Student: What is the target, and how does the starting design sit on it?

The target is a polymerase beta nucleotidyltransferase domain-containing protein from the Bacteroidota/Chlorobiota group: MEFGLSNETIQSIRAVFSQYKHIGKVWLFGSRAKGNFHSGSDIDLAIKSEQITASELLQIQVDLEELELLYKIDLVLYHTIKEPALREHIDRVGILFYPL

The starting minibinder is: MSRAERRLRLFIRVGFRLLARYLKRELGYPDEVVEEIERLGRRIARSPDPDEEKVISLFAAVIEQEGDDEELKEFLRELAEEFRRLRRRRRRR

Predicted structure:
């Protein structure tokens, strides 16, 4: 179990990402990356690729919702983040989640 | 209900949720506005006759306020088109 998630959960999420050839790297951030999460914590993921559009982000999020996992997945496009503190947090604590 | 309609409803609910999160996190919108947007998305996704005027007014207000954000505008256009698709399916029934 990594980041407080079962291997089955992790692989299900990664399988969704594998369907998007231009997704590049996806980074885990937030409490699960820092190790201070609780069992109900969100799964915070950042896509750094500039080739994923907002429309594709919505499609990826819908695919993740169809998995019917017990967790909220918060998926963001790194290049759309305007708040410097959030970008710096991702840069500092981000852990490569996809691909592995 | 067909798989296509189920996915369309999910697309709308998720789209409104992503909009609400972006407005709160990146643009500092008040919690009550964010919560109303999420509630609206859930109501639209399940409603046979959703309030089109309210949705159009919301998108217009966000576009007017955030007019320099091209990715946000593209996202809103996509979501509006999916909303119109859902309305057409429900009206034919």
């Amino acid at each position: 179990m990594e980041f407080g998630l079962s291997n089955e959960t992790i692989q299900s999420i990664r399988a969704v990402f594998s369907q998007y050839k231009h997704i590049g790297k996806v980074w885990l951030f937030g409490s699960r990356a820092k190790g201070n999460f609780h069992s109900g914590s969100d799964i915070d993921l950042a896509i750094k690729s500039e080739q994923i559009t907002a429309s594709e982000l919505l499609q990826i999020q819908v695919d993740l919702e169809e998995l019917e996992l017990l967790y909220k997945i918060d998926l963001v496009l790194y290049h759309t983040i305007k708040e410097p503190a959030l970008r710096e947090h991702i840069d500092r604590v981000g852990i490569l989640f996809y691909p592995l | 209900m067909s798989r296509a309609e189920r996915r369309l409803r999910l697309f709308i609910r998720v789209g409104f949720r992503l909009l609400a999160r972006y407005l709160k996190r990146e643009l500092g919108y008040p919690d009550e506005v964010v919560e109303e947007i999420e509630r609206l998305g859930r109501r639209i996704a399940r409603s046979p006759d959703p309030d089109e005027e309210k949705v159009i007014s919301l998108f217009a207000a966000v576009i007017e306020q955030e007019g320099d954000d091209e990715e946000l505008k593209e996202f809103l256009r996509e979501l509006a088109e999916e909303f119109r698709r859902l309305r057409r399916r429900r009206r034919r029934r």

Tutor: All structures and binding effects here are computed, not measured. The binder's first helix lays Leu10, Phe11, Val14 and Leu18 against a target helix bearing Leu58 and Val62. Flanking arginines pair with the target's Asp63, Glu65, Glu66 and Asp74, while Phe75, on the binder's fourth helix, meets target Ala54 and Leu58.

Student: What about Leu10→Ala/Arg46→Ala in the binder? Leu10 rests on target Val62, Glu65 and Glu66; Arg46 has no lasting target contact.

Tutor: Predicted binding is stronger, making this the current lead. Ala10 touches only target Glu65, while binder Arg7 gains a hydrogen bond to target Gln59. Less bulk may let the helix settle differently, though neither mutation is isolated.

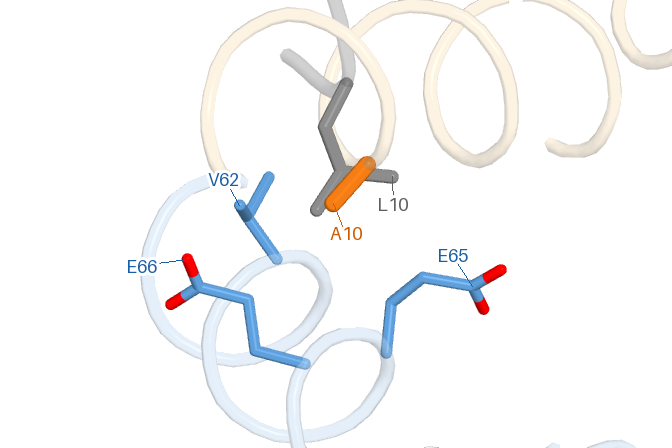
Leu10→Ala near target Val62, Glu65 and Glu66, with the old side chain gray, the new one orange and target residues blue. Only one of the repeated predictions is pictured each time, with dashes for its possible hydrogen bonds; the description keeps to bonds found in a majority of the models.

Student: And Arg7→Phe/Glu82→Asp? Arg7 contacts target Gln59 and Val62 and forms salt bridges with Asp63 and Glu66. Binder Glu82 grazes target Gln59.

Tutor: This is expected to reduce affinity sharply. Phe7 keeps only target Val62, and Asp82 meets target Ser55 and Leu58. Losing the salt bridges is a plausible cause, since an aromatic ring offers acids no countercharge.

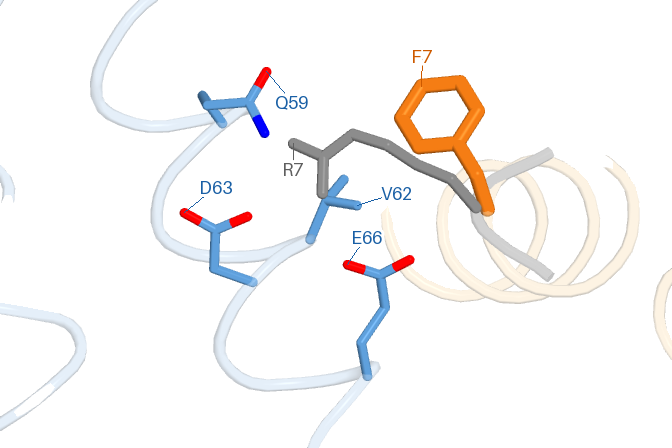
Arg7→Phe beside target Gln59, Val62, Asp63 and Glu66.

Student: How does Arg7→Lys/Leu18→Phe/Arg21→Asn/Glu82→Leu fare? Besides those contacts of Arg7 and Glu82, Leu18 touches target Gln61, and Arg21 skims target Asp42 and Lys72.

Tutor: It is predicted to bind far worse. No reliable arrangement of the complex emerges, so contacts cannot single out a cause.

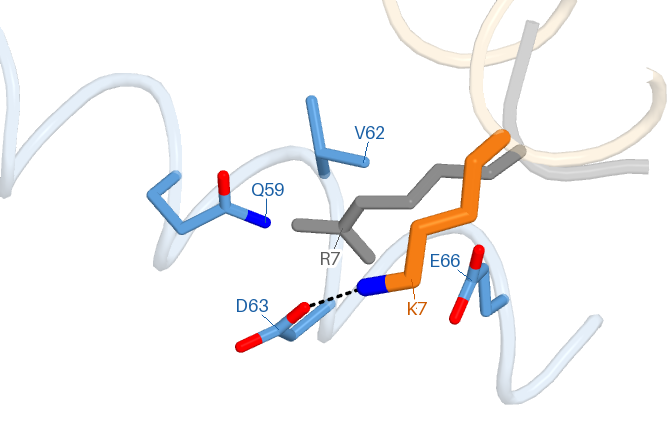
Arg7→Lys with target Gln59, Val62, Asp63 and Glu66.

Student: Take Glu82→Lys alone, reversing the charge that brushes target Gln59.

Tutor: The predicted effect is negative. Binder Lys82 finds no stable partner, and Arg7 loses its hydrogen bond to target Gln59. Another long, charged side chain apparently offers nothing useful here.

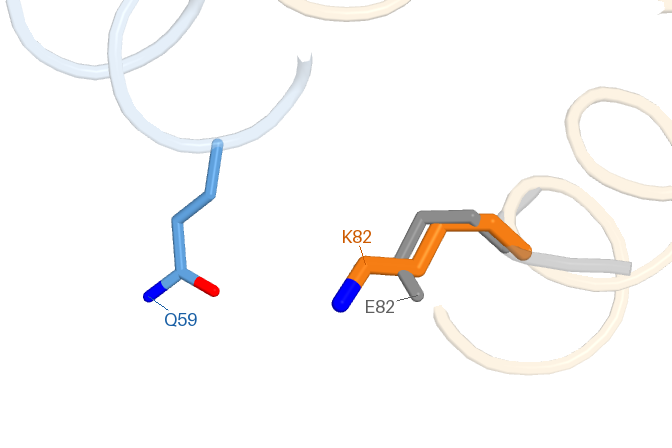
Glu82→Lys near target Gln59.

Student: What of Arg7→Lys/Ala10→Leu/Glu26→Asp/Glu82→Phe? Arg7 and Glu82 sit as before, Ala10 touches target Glu65, and Glu26 pairs with target Lys82.

Tutor: That is computed to be unfavorable, and the binder shifts. Lys7 holds only target Glu66, and Leu10 regains its original contacts. Asp26 reaches target Thr80 and Ile81, and Phe82 covers target Ser55 and Leu58. The added packing may not repay the lost polar contacts.

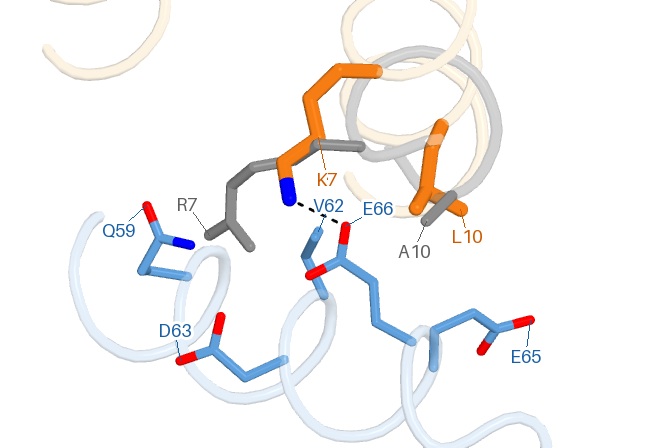
Arg7→Lys and Ala10→Leu by target Gln59, Val62, Asp63, Glu65 and Glu66.

Student: Suppose Arg7→Lys comes alone, keeping a positive charge where arginine meets target Gln59, Val62, Asp63 and Glu66.

Tutor: Predicted binding is much weaker, with no dependable placement of the binder. Charge alone seems insufficient: arginine's broad guanidinium group can engage several partners, whereas lysine, even in the previous mutant's shifted complex, holds only target Glu66.

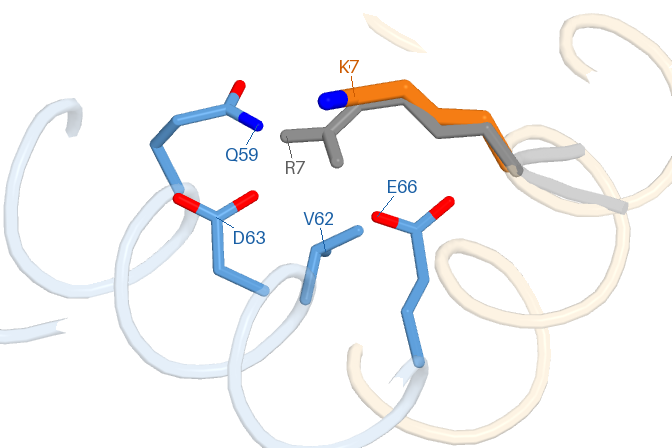
Arg7→Lys among target Gln59, Val62, Asp63 and Glu66.

Student: Binder Glu71 forms a salt bridge with target Lys82. What does Glu71→Lys do?

Tutor: It is expected to reduce affinity. Lys71 makes no lasting contact, and binder Glu38 also loses its bridge to target Lys72. Replacing attraction with like charges probably explains the cost.

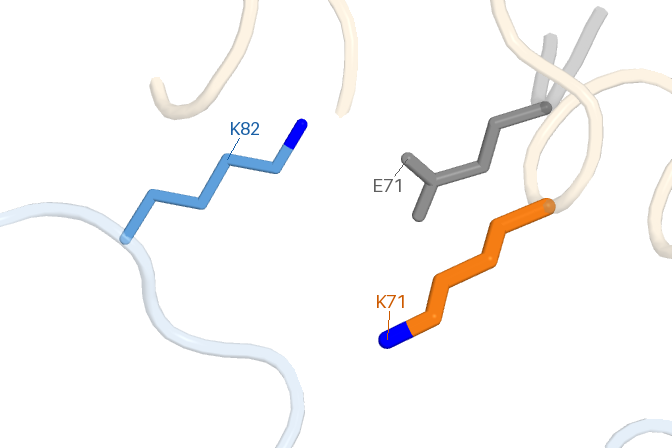
Glu71→Lys near target Lys82.

Student: Consider Arg6→Tyr/Arg17→Lys/Glu71→Gln/Glu82→Asp. Arg6 and Glu82 only graze target Glu66 and Gln59, respectively; Arg17 pairs with target Glu65, and Glu71 with target Lys82.

Tutor: The predicted effect is strongly negative, and the complex has no trustworthy geometry. Gln71 lacks the charge for a salt bridge, but any of these mutations could contribute.

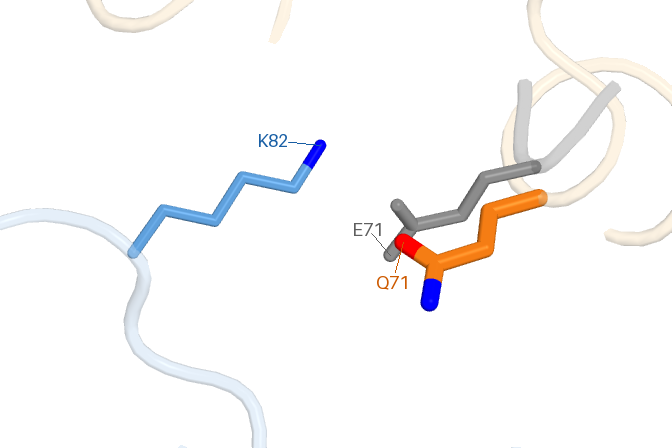
Glu71→Gln near target Lys82, with the mutant overlaid on the earlier design's pose.

Student: And Glu82→Ala, at that light contact with target Gln59?

Tutor: It is predicted to bind better and becomes the current lead. Ala82 nestles against target Ser55 and Leu58, with a backbone hydrogen bond to Ser55. Binder Phe11 and Val14 gain packing and Ala10 moves onto target Val62, although Arg7 releases target Gln59. A small, uncharged side chain probably lets the fourth helix fit snugly. Asp and Phe also reach this patch, but only alongside other mutations.

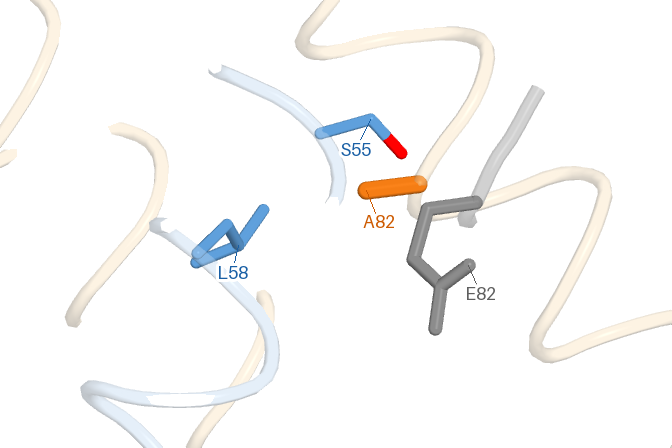
Glu82→Ala against target Ser55 and Leu58, with the old binder overlaid on the new pose.

Student: What about Ala10→Gly/Arg21→Ala/Arg25→His/Arg85→Gln? Ala10 sits on target Val62. Both Arg21 and Arg25 now pair with target Asp74, Arg21 also bonding to the target's Leu75 backbone. Arg85 skims target Ser55 and Glu56.

Tutor: This is computed to be highly unfavorable. Ala21 loses contact, and the other new residues merely brush the target. Leaving target Asp74 without those partners is a likely cost, and glycine may also loosen the helix.

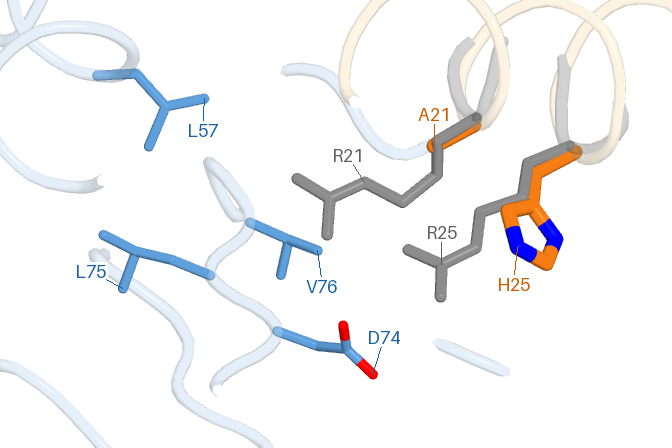
Arg21→Ala and Arg25→His near target Leu57, Asp74, Leu75 and Val76.

Student: How about Arg21→Lys/Pro30→Thr/Glu71→Asp/Arg87→Ala? Arg21 holds target Asp74 and Leu75, Glu71 holds target Lys82, and the others have no persistent target contact.

Tutor: The combination is expected to enhance affinity, so it is now the current lead. Lys21 and Asp71 preserve the salt bridges. Binder Arg25 now hydrogen-bonds to target Thr80 and lies against Ile81. That rearrangement may supply the gain, but no single mutation can be credited.

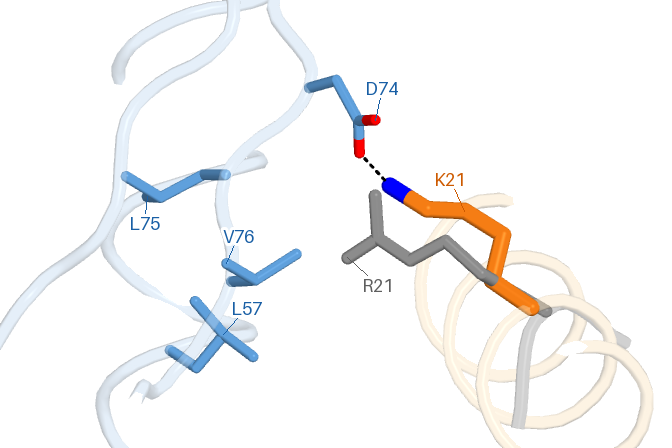
Arg21→Lys beside target Leu57, Asp74, Leu75 and Val76.

Student: Binder Arg3 pairs with target Glu66. What happens with Arg3→Glu?

Tutor: Predicted binding is essentially unchanged, and the current lead stays. Glu3 loses the bridge, and Arg7 slips off target Val62. Perhaps a bridge near the helix tip matters little while Arg7 still pairs with target Glu66.

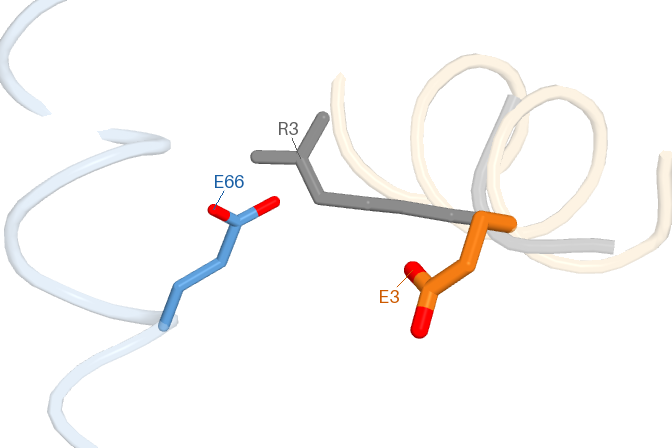
Arg3→Glu near target Glu66.

Student: And Leu76→Ile, where the leucine has no regular target contact?

Tutor: The predicted effect is neutral, so it is not kept. Ile76 also stays clear, though binder Asp71 adds packing with target Lys82. A similar hydrophobic residue off the interface seems tolerated.

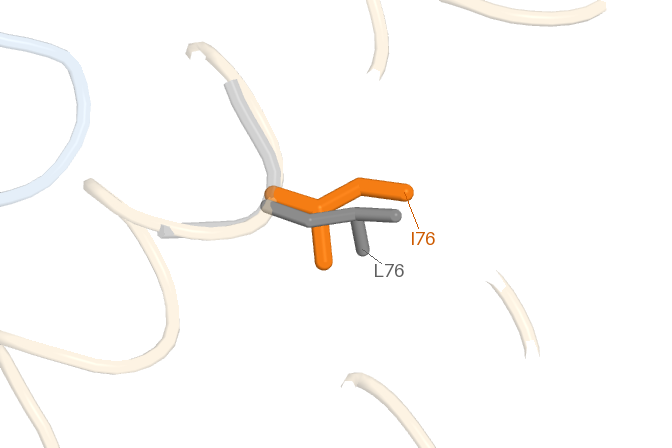
Leu76→Ile, with no target residue near enough to draw.

Student: Binder Ala61, in the third helix, also lacks a lasting target contact. What about Ala61→Arg?

Tutor: It is predicted to bind about equally well and is not carried forward. Arg61 finds no target partner. Binder Glu78 and Leu79 lose interactions with target Ala54, evidently at little net cost.

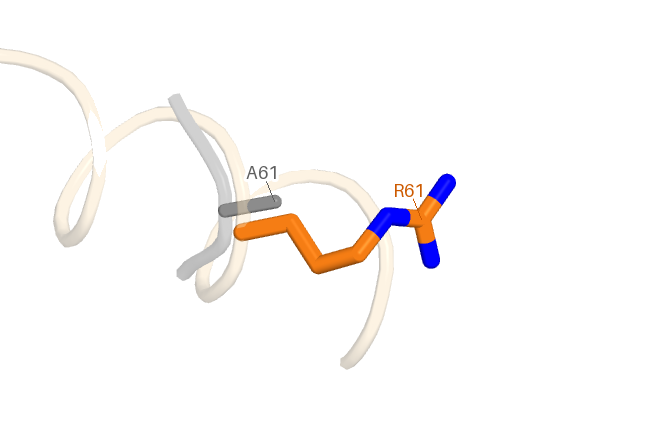
Ala61→Arg, with no target residue within drawing range.

Student: Take Leu18→Phe/Lys21→Met/Arg25→Tyr/Glu78→Gly. On the target, Leu18 meets Leu57 and Leu58; Lys21 pairs with Asp74; Arg25 touches Thr80, Ile81 and Leu86; and Glu78 contacts Thr53 and Ala54.

Tutor: Predicted binding is far weaker, and no convincing complex forms. Methionine cannot supply a salt bridge and phenylalanine may crowd the leucines, but the causes cannot be separated.

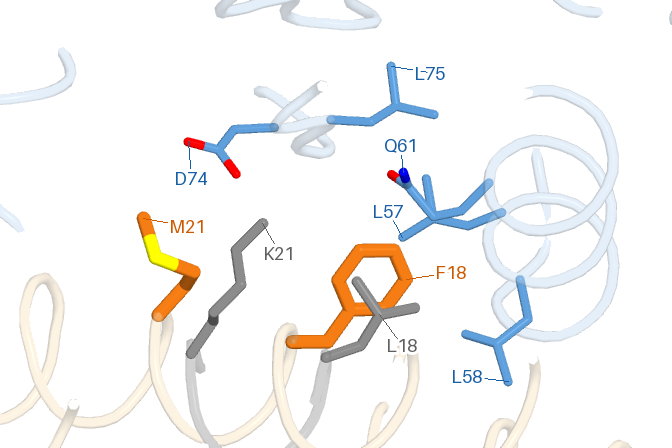
Leu18→Phe and Lys21→Met near target Leu57, Leu58, Gln61, Asp74 and Leu75.

Student: What does Phe11→Asp do? The ring lies across target Leu58, Gln59 and Val62.

Tutor: It is expected to reduce affinity greatly. Asp11 hardly reaches target Leu58 and Val62, and binder Arg25 loses its hydrogen bonds to target Thr80. A short, charged side chain probably leaves this hydrophobic patch poorly covered and is costly to bury.

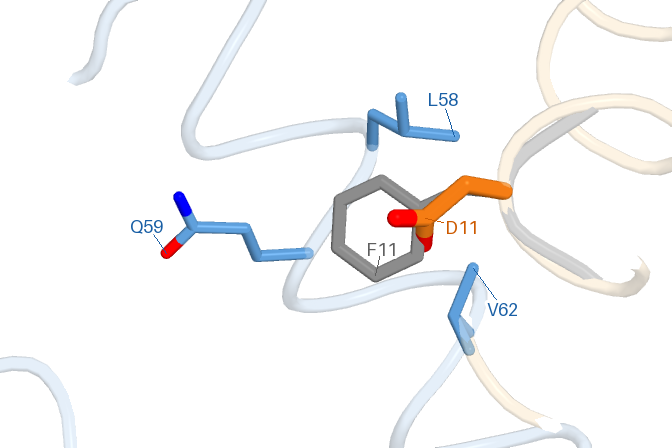
Phe11→Asp facing target Leu58, Gln59 and Val62.

Student: And Gly15→Phe/Asp71→Gln/Glu78→Gln/Leu79→Ile? On the target, Gly15 grazes Leu58, Asp71 pairs with Lys82, Glu78 contacts Thr53 and Ala54, and Leu79 rests on Ala54 and Leu58.

Tutor: This is computed to be very unfavorable. Phe15 makes no stable contact, the glutamines only skim the target, and Ile79 keeps just target Leu58. The lost salt bridge and looser packing may both contribute.

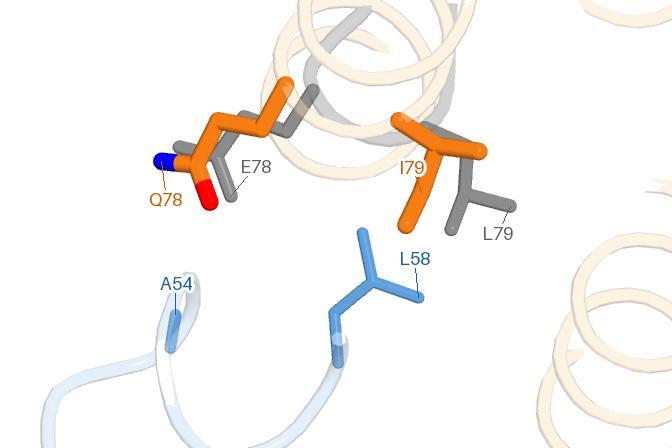
Glu78→Gln and Leu79→Ile by target Ala54 and Leu58, with the old binder overlaid on the new pose.

Student: Which design is best overall?

Tutor: The one carrying Leu10→Ala/Arg21→Lys/Pro30→Thr/Arg46→Ala/Glu71→Asp/Glu82→Ala/Arg87→Ala. It is predicted to bind far better than the start, with a confidently modelled interface.

Its sequence is: MSRAERRLRAFIRVGFRLLAKYLKRELGYTDEVVEEIERLGRRIAASPDPDEEKVISLFAAVIEQEGDDEDLKEFLRELAEAFRRLARRRRRR

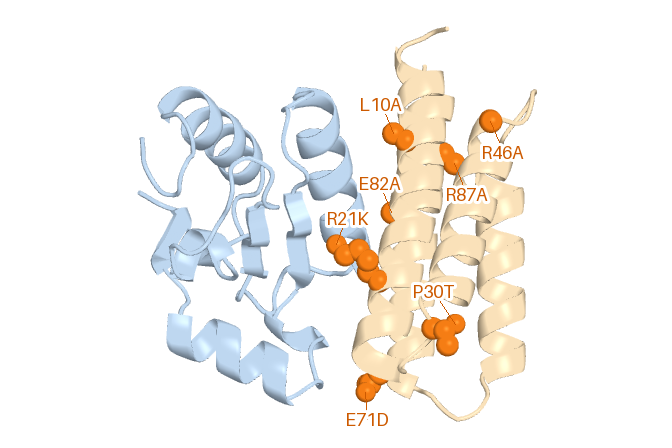
The whole final complex, with the target pale blue, the binder pale orange and side chains that differ from the start as orange spheres.

Student: So what does this target want from a binder?

Tutor: The predictions favor hydrophobic cover over target Leu57, Leu58 and Val62, supplied by binder Phe11, with Val14, Leu18, Leu79 and Phe83 around it. They favor alanine at binder position 82 and, less certainly, at 10.

Around that core, they favor arginine specifically at binder position 7 for target Asp63 and Glu66, and an acid at 71 for target Lys82. A positive charge at 21 for target Asp74 and arginine at 25 near target Thr80 also appear useful, though neither is isolated. Binder positions 3, 61 and 76 tolerate the substitutions seen. The predictions argue against lysine at 7, 71 or 82, and against an acid in place of Phe11.